The target is an archaeal DUF4258 domain-containing protein. Its binding site combines a helical patch of histidine and arginines, strands bearing aromatic and aliphatic side chains, and flanking loops rich in charged residues.

Target sequence: MLIDKIKEQILLNNYIITFHAHRRMDERGISTEDLVNLILDGSIIEDYPDSRPCPSALIAGRAGWRYCHAVVALCENHLRIITVYWPEDGEWKDNMTRRMN

The starting binder is a nanobody: EVQLVESGGGLVQAGGSLRLFCAASGFTISNYIIAWLRQAPGKRREWVAYIRTGGSANYADSVRDRFTISRDNAKNTVSLQMNSLKPEDTAIYFCAATPGDPEYLLRTGEFGVHWGQGTQVTVSS

Computed backbone of the complex, before any changes:
């Protein structure tokens, strides 16, 4: 999955924020503008071609001063924002690389 | 190649026990939240248990106190010990991985980022 295709869907306003992702954003004080910027400036750090029902990816980027992860799915005719969360320090090196162990 | 493979299913009498295994190849299972879900014929896929990367286990009300999920990082596996089995536990059991937030997978049965093929558990009365 190419990050440029994901960013294209964002720029075309061709995306859906799931109800679950909205709840996670509200809990974290992340606005829709914050989410858009997180994706546009972010990087794919894991690719999930076998996710169901659509291929998905893990995007790392910043929401304000804090690194945030977003799971996004690139479905045939749109992008879905599945969830957002704060990466846990014990699991990620520099918020981008999974730690060994 | 990235794979999750379930094993340990079978036929068992009510009150019996089974242990399911979910083995990963091509990726490190300890870096993911691993969930067990099940699907009975004609029913929606429902979550059963999940285990976080740090080892914290969580269970659906229907299986609490009967099932135990555990992680073996050295073997790159997660297991589900199922005790006091009931006929209503009959289903295909799937393991799925999710990177950080399990709730969407648990509520919908969708967007596990890696899936196994499933293993059949049949509990006779």
């Amino acid at each position: 999955m190419l990050i440029d295709k994901i960013k294209e869907q964002i720029l075309l306003n061709n995306y859906i924020i799931t109800f679950h992702a909205h709840r996670r954003m509200d809990e974290r004080g992340i606005s829709t503008e914050d989410l858009v910027n997180l994706i546009l400036d972010g990087s794919i750090i894991e690719d999930y071609p076998d996710s169901r029902p659509c291929p998905s990816a893990l995007i790392a980027g910043r929401a304000g001063w804090r690194y945030c992860h977003a799971v996004v799915a690139l479905c045939e005719n749109h992008l879905r924002i599945i969830t957002v969360y704060w990466p846990e320090d014990g699991e990620w090196k520099d918020n981008m690389t999974r730690r060994m162990n | 190649e990235v794979q999750l493979v379930e094993s340990g299913g079978g036929l068992v009498q009510a009150g019996g026990s089974l242990r399911l295994f979910c083995a990963a190849s091509g990726f490190t299972i300890s870096n993911y939240i691993i969930a067990w879900l099940r699907q009975a014929p004609g029913k929606r896929r429902e979550w059963v248990a999940y285990i976080r990367t740090g080892g914290s286990a969580n269970y659906a009300d229907s299986v609490r106190d009967r099932f135990t999920i555990s992680r073996d990082n050295a073997k790159n596996t997660v297991s589900l010990q199922m005790n006091s089995l009931k006929p209503e536990d009959t289903a295909i059991y799937f393991c799925a991985a999710t990177p950080g937030d399990p709730e969407y997978l648990l509520r919908t049965g969708e967007f596990g980022v890696h899936w196994g093929q499933g293993t059949q558990v049949t509990v006779s009365s």

All structures and binding outcomes here come from computation, and none has been measured. Residues are numbered sequentially along each chain, not by an antibody scheme. Every replacement is in the binder, and each mutant is built from and compared with the template, meaning the best design so far.

What does T53V/F111D do? Thr53 in CDR2 hydrogen-bonds to target Glu91. Phe111 in CDR3 makes a backbone hydrogen bond with target Arg52 and nestles among residues including Pro53, Ala73 and Ile82.

Prediction: This mutant is a much poorer predicted binder, with no reliable placement on the target. Putting a charge into a largely nonpolar contact is probably costly, though the lost Thr53 hydroxyl may also matter.

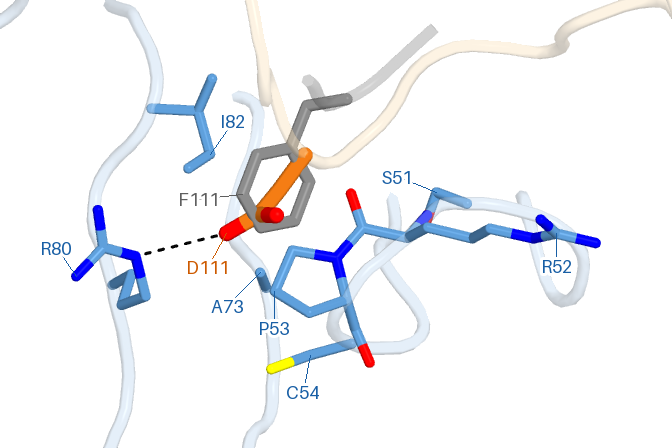
F111D near target Arg52, Pro53 and Ile82, with the old side chain gray, the new one orange and target residues blue. In every panel, a dashed line is a polar contact in that particular model; a bond that most other predictions lack is treated as absent in the text.

How does E110I fare? Glu110 in CDR3 rests against target Pro53.

Prediction: The replacement is predicted to weaken binding greatly, and the mutant's position is uncertain. The modest contact with target Pro53 does not explain so large a loss.

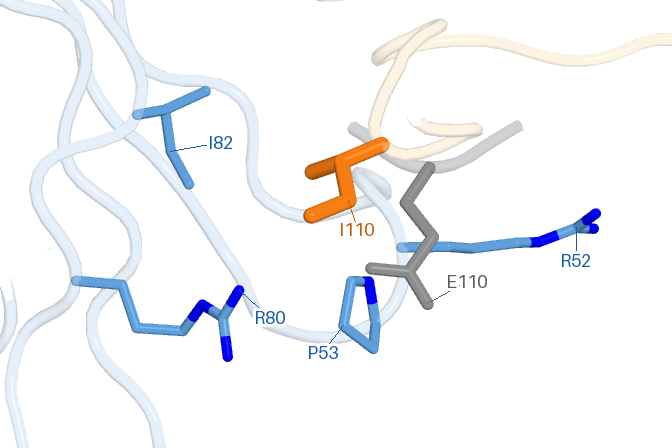
E110I beside target Arg52, Pro53 and Arg80.

What follows from Y32T/Y104R? Tyr32 in CDR1 hydrogen-bonds to target Glu46 and touches Arg98, while Tyr104 in CDR3 lies against target Thr18, His20 and Ile82.

Prediction: The mutant is predicted to bind far more weakly, without a dependable bound arrangement. Both rings are gone, and arginine may be unwelcome near the target's basic helix, but these effects cannot be separated.

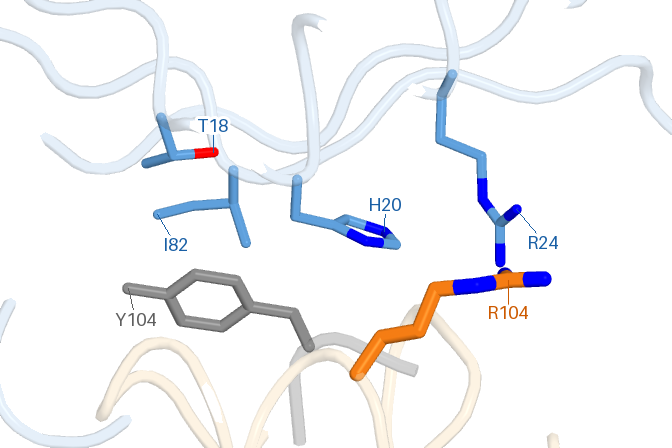
Y104R overlaid on the template's pose, with target Thr18, His20, Arg24 and Ile82.

What about E110D? It keeps the charge of binder Glu110, which touches target Pro53, on a shorter side chain.

Prediction: This is a poorer predicted binder whose contacts cannot be assigned with confidence. Negative charge alone seems insufficient here, and glutamate's reach or its influence on loop shape may count.

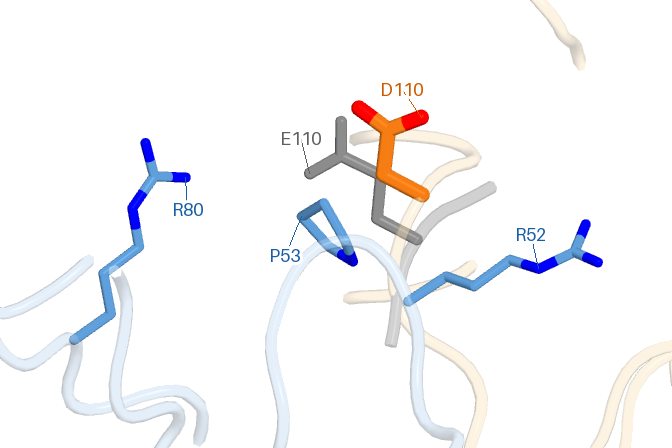
E110D with target Arg52, Pro53 and Arg80.

How does D101W/G112V compare? In CDR3, Asp101 forms a salt bridge with target Arg24 and hydrogen bonds with His20 and Thr83. Binder Gly112 only grazes target Ser51 and Arg52.

Prediction: The pair is predicted to weaken binding sharply, and no clear complex emerges. Tryptophan cannot reproduce aspartate's charged network, a plausible cause, although the valine may contribute.

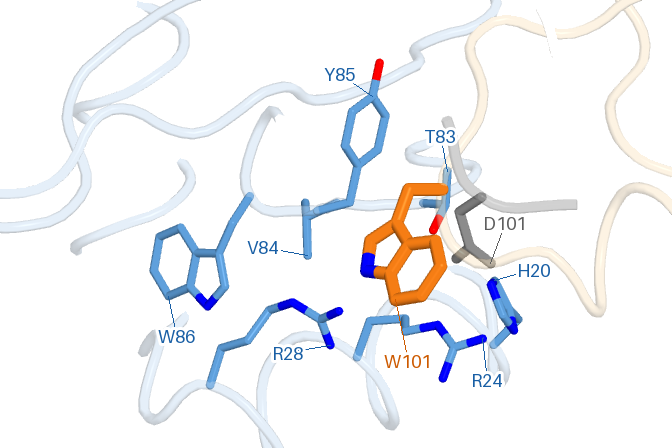
D101W overlaid on the template's pose, among target His20, Arg24, Thr83 and Tyr85.

What happens with T53Y/G100L? Binder Thr53 hydrogen-bonds to target Glu91, and Gly100 in CDR3 just brushes target Tyr85.

Prediction: The mutant is predicted to bind more weakly, and its orientation is unresolved. Either larger side chain might fit badly, so the result says little about each position alone.

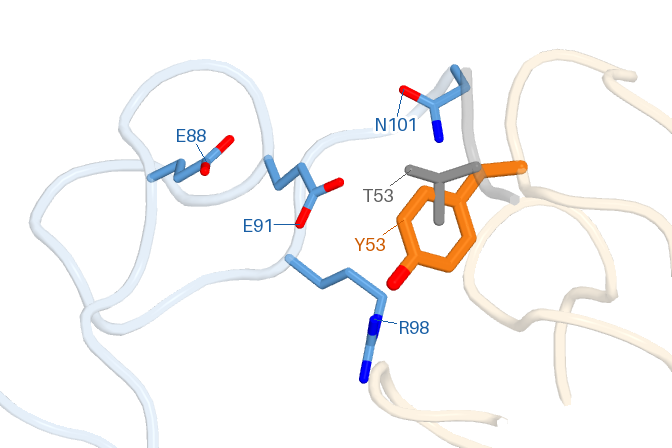
T53Y near target Glu88, Glu91 and Arg98.

What does Y104N do? It puts a small amide where the ring of binder Tyr104 meets target Thr18, His20 and Ile82.

Prediction: A much poorer predicted binder results, with no trustworthy pose. Asparagine probably cannot cover the surface that tyrosine does, and being polar does not compensate.

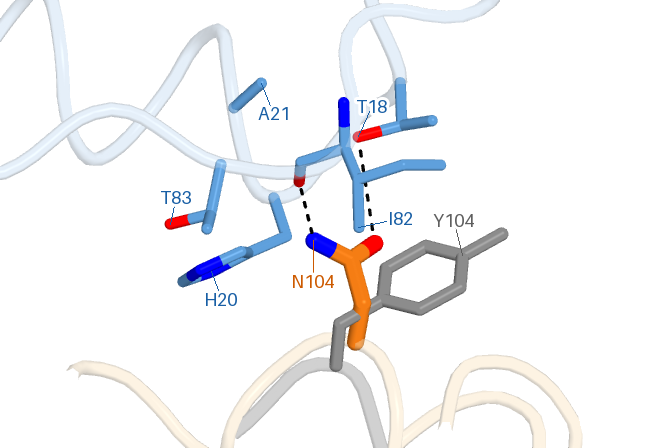
Y104N with target Thr18, His20 and Ile82.

How does G112V fare by itself? Binder Gly112 has only glancing contact with target Ser51 and Arg52.

Prediction: Valine is predicted to weaken binding and leaves the interface ill defined. Its branched side chain may crowd this part of CDR3 or favor an unsuitable backbone shape.

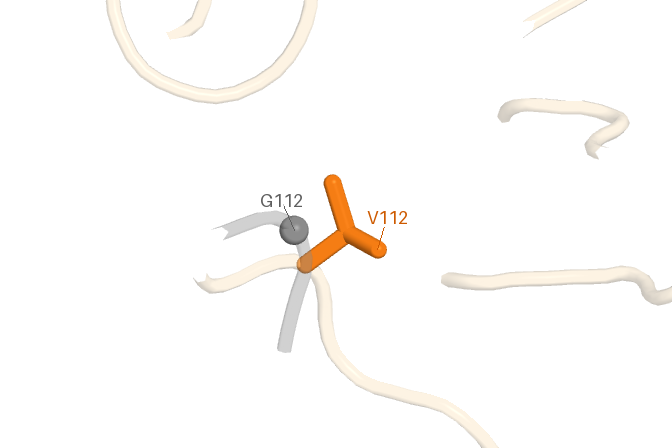
G112V, with no target residue near enough to be drawn.

What is the effect of Y32P? Binder Tyr32 hydrogen-bonds to target Glu46 and leans on Arg98.

Prediction: This mutant is predicted to bind more weakly and cannot be placed reliably. Proline removes the ring and hydroxyl while restricting the CDR1 backbone, and any of these changes could be responsible.

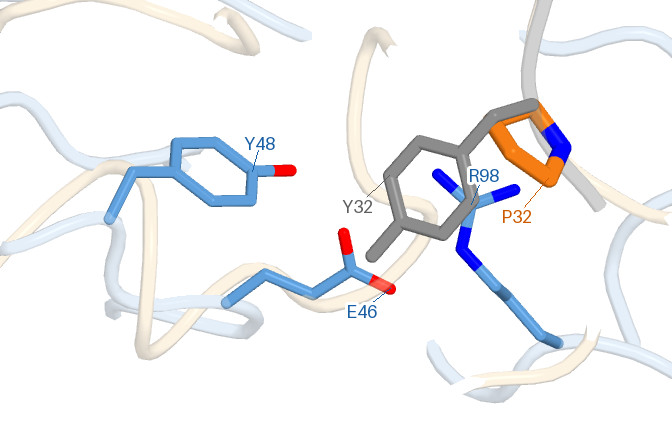
Y32P overlaid on the template's pose, beside target Glu46, Tyr48 and Arg98.

What about G112A? It adds a methyl group to binder Gly112, which scarcely reaches target Ser51 and Arg52.

Prediction: The mutant is predicted to bind more tightly and becomes the template. Ala112 makes a backbone hydrogen bond with target Arg52, while binder Phe111 loses its own. Phe111 gains contact with target Ser51 and Val71 and leaves Cys54. Binder Tyr32 now touches target Tyr48, and binder Glu110 eases away from target Pro53. Alanine may steady the loop by limiting glycine's flexibility without valine's bulk.

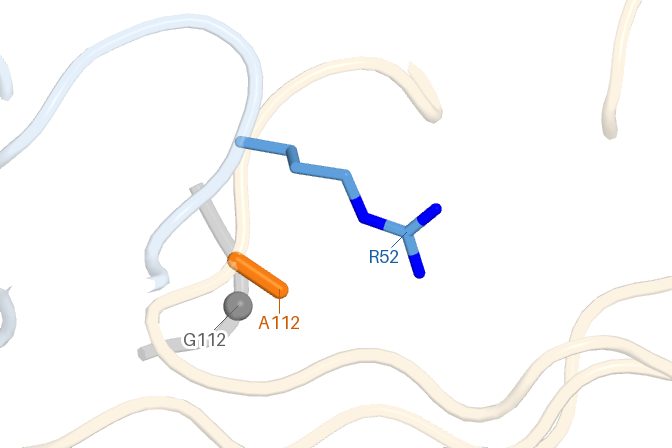
G112A next to target Arg52.

With Ala112 carried forward, what does G100T/F111D do? Binder Gly100 lightly touches target Tyr85, and binder Phe111 sits among target residues including Pro53, Val71, Ala73 and Ile82.

Prediction: The pair is predicted to weaken binding greatly, yielding no convincing complex. Aspartate again seems ill suited to the nonpolar surface, although threonine's share is unknown.

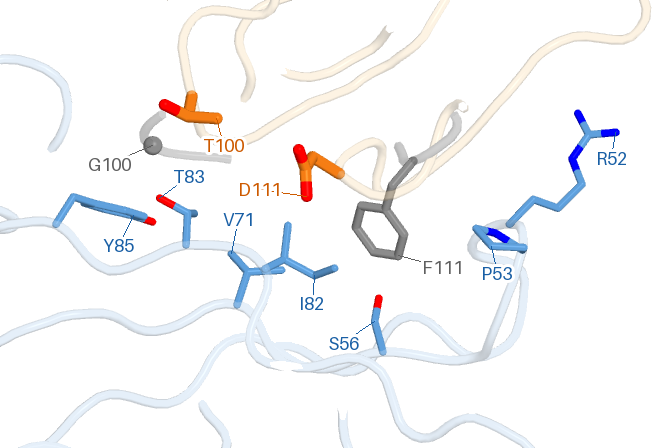
G100T/F111D overlaid on the template's pose, with target Pro53, Val71, Ile82 and Tyr85.

How does G100D fare? It brings a negative charge to binder Gly100, which makes only faint contact with target Tyr85.

Prediction: This is a far poorer predicted binder, with uncertain contacts. The carboxylate may be shielded from water without finding a partner to offset that cost.

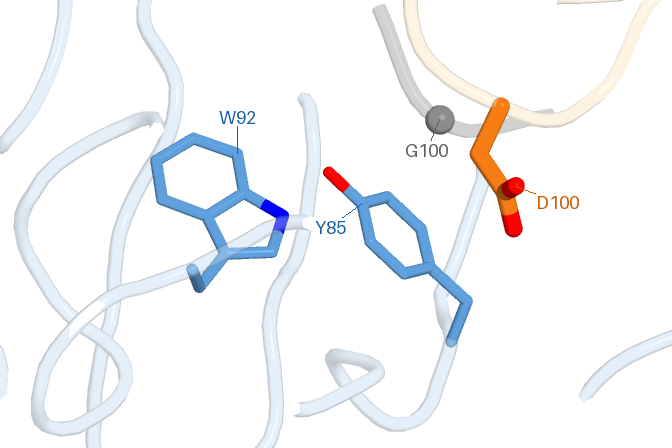
G100D near target Tyr85 and Trp92.

What follows from E103D/F111D? Glu103 in CDR3 forms salt bridges with target Arg23 and Arg24 and touches His20. Binder Phe111 covers the patch around target Pro53 and Ile82.

Prediction: The mutant is predicted to bind much more weakly, and its placement is unclear. A shorter acid may reach the arginines less well, but the other F111D mutants fare similarly, so E103D cannot be judged alone.

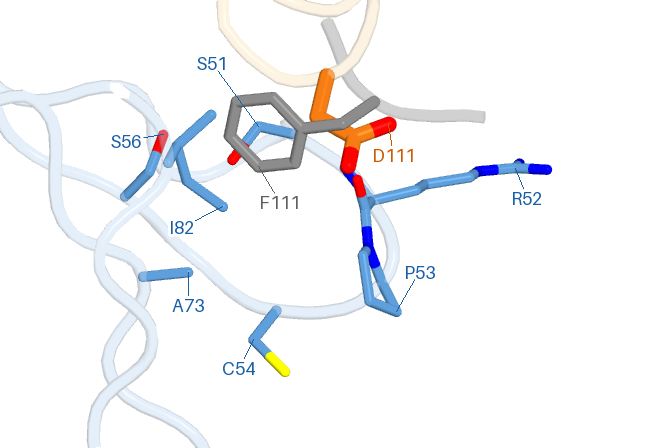
F111D among target Arg52, Pro53, Ala73 and Ile82.

How does E110D/F111R compare? Binder Glu110 now only skims target Arg52 and Pro53, while binder Phe111 presses against both, as well as Val71 and Ile82.

Prediction: Together these replacements are predicted to weaken binding severely, with no well-defined interface. Positive charge seems no better suited than negative to the phenylalanine's site, though E110D is already unfavorable on the starting template.

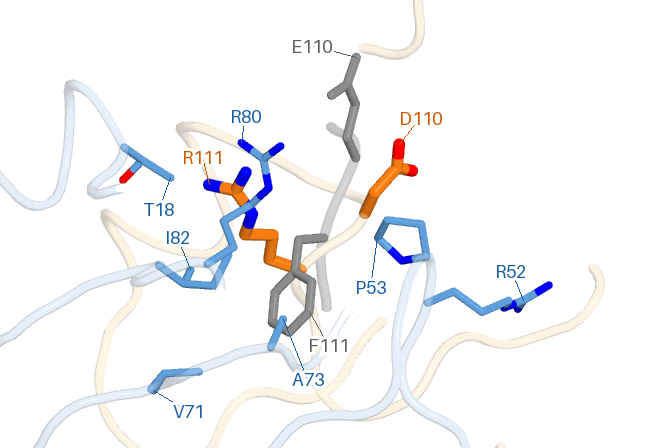
E110D/F111R overlaid on the template's pose, near target Arg52, Pro53, Arg80 and Ile82.

What happens with E103L/Y104F? Binder Glu103 pairs with target Arg23 and Arg24, and binder Tyr104 contacts target Thr18, His20 and Ile82.

Prediction: The result is a much poorer predicted binder with no credible bound geometry. Leucine cannot form salt bridges, which is a likely reason, but the missing tyrosine hydroxyl could also matter.

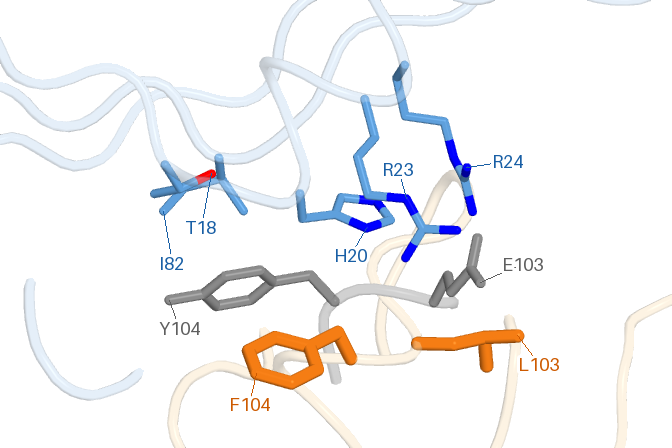
E103L/Y104F with target His20, Arg23, Arg24 and Ile82.

What does I33K/G100F do? Ile33 in CDR1 has no consistent contact with the target, and binder Gly100 hardly meets target Tyr85.

Prediction: The pair is predicted to strengthen binding, and this mutant becomes the template. Phe100 settles against target Tyr48, Leu58 and Val71, while Lys33 finds no lasting partner on the target. Binder Asn31 gains a hydrogen bond to target Asn101, and binder Pro99 meets target Arg98. In exchange, binder Tyr32 loses its hydrogen bond to target Glu46 and its contact with Tyr48, and binder Thr53 loses its hydrogen bond to target Glu91. The new ring probably fills a hydrophobic patch that would suit aspartate poorly, but neither replacement is tested alone.

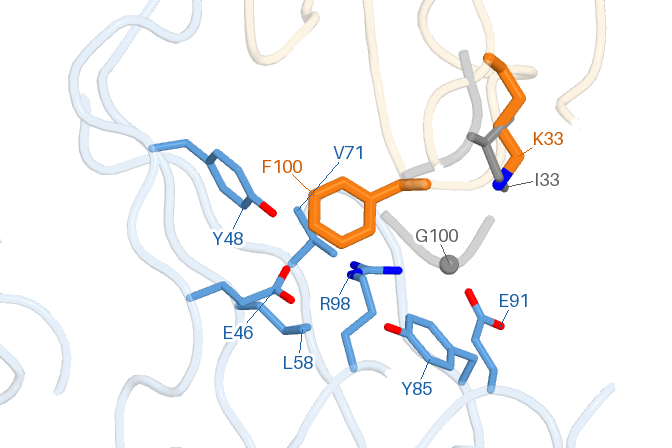
I33K/G100F with target Glu46, Tyr48, Leu58 and Val71.

With Lys33, Phe100 and Ala112 in place, how does Y104D/F111D fare? Binder Tyr104 lies on target Thr18, His20 and Ile82. Binder Phe111 touches target Pro53 and Ile82 and again shares a backbone hydrogen bond with Arg52.

Prediction: This mutant is predicted to bind far more weakly and has no dependable pose. Trading both rings for carboxylates probably strips the nonpolar cover from target Ile82.

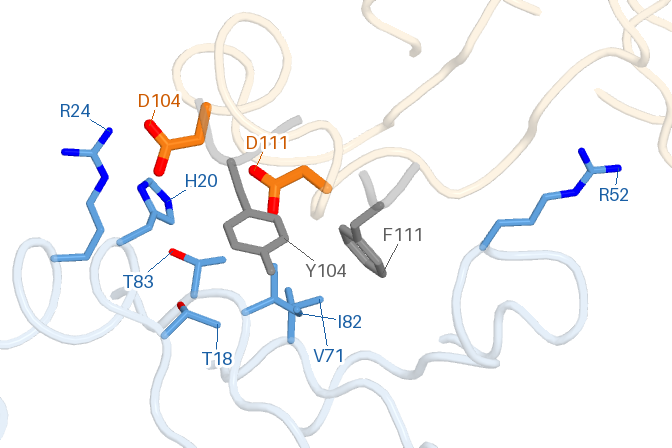
Y104D/F111D overlaid on the template's pose, with target Thr18, His20, Arg52 and Ile82.

The best design overall carries I33K/G100F/G112A. It is a much better predicted binder than the starting nanobody, and its interface is modelled with moderate confidence.

Final sequence: EVQLVESGGGLVQAGGSLRLFCAASGFTISNYKIAWLRQAPGKRREWVAYIRTGGSANYADSVRDRFTISRDNAKNTVSLQMNSLKPEDTAIYFCAATPFDPEYLLRTGEFAVHWGQGTQVTVSS

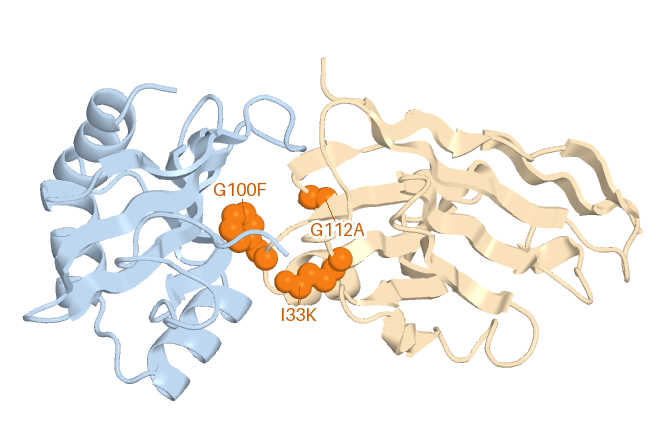
The whole final complex, with the target pale blue, the binder pale orange and side chains that differ from the start as orange spheres.

The predictions favor a binder whose CDR3 carries most of the interface. They favor aromatic rings over the nonpolar surface: Phe100 on target Tyr48, Leu58 and Val71, Tyr104 on target Thr18, His20 and Ile82, and Phe111 on target Pro53 and Ile82. Acids suit the basic helix, with binder Asp101 facing target Arg24 and binder Glu103 facing target Arg23 and Arg24. Binder position 112 does best with a small alanine whose backbone pairs with target Arg52, and Asn31 in CDR1 adds hydrogen bonding to target Asn101. Support for binder Phe100, Asp101, Glu103 and Phe111 rests on modelled contacts and paired replacements, so their individual contributions are inferred.

The predictions argue against aspartate at binder position 100, valine at 112, proline at 32, a small polar residue at 104 and, most likely, any charge at 111. They also favor keeping binder Glu110 over isoleucine or aspartate, even though its contacts do not reveal why.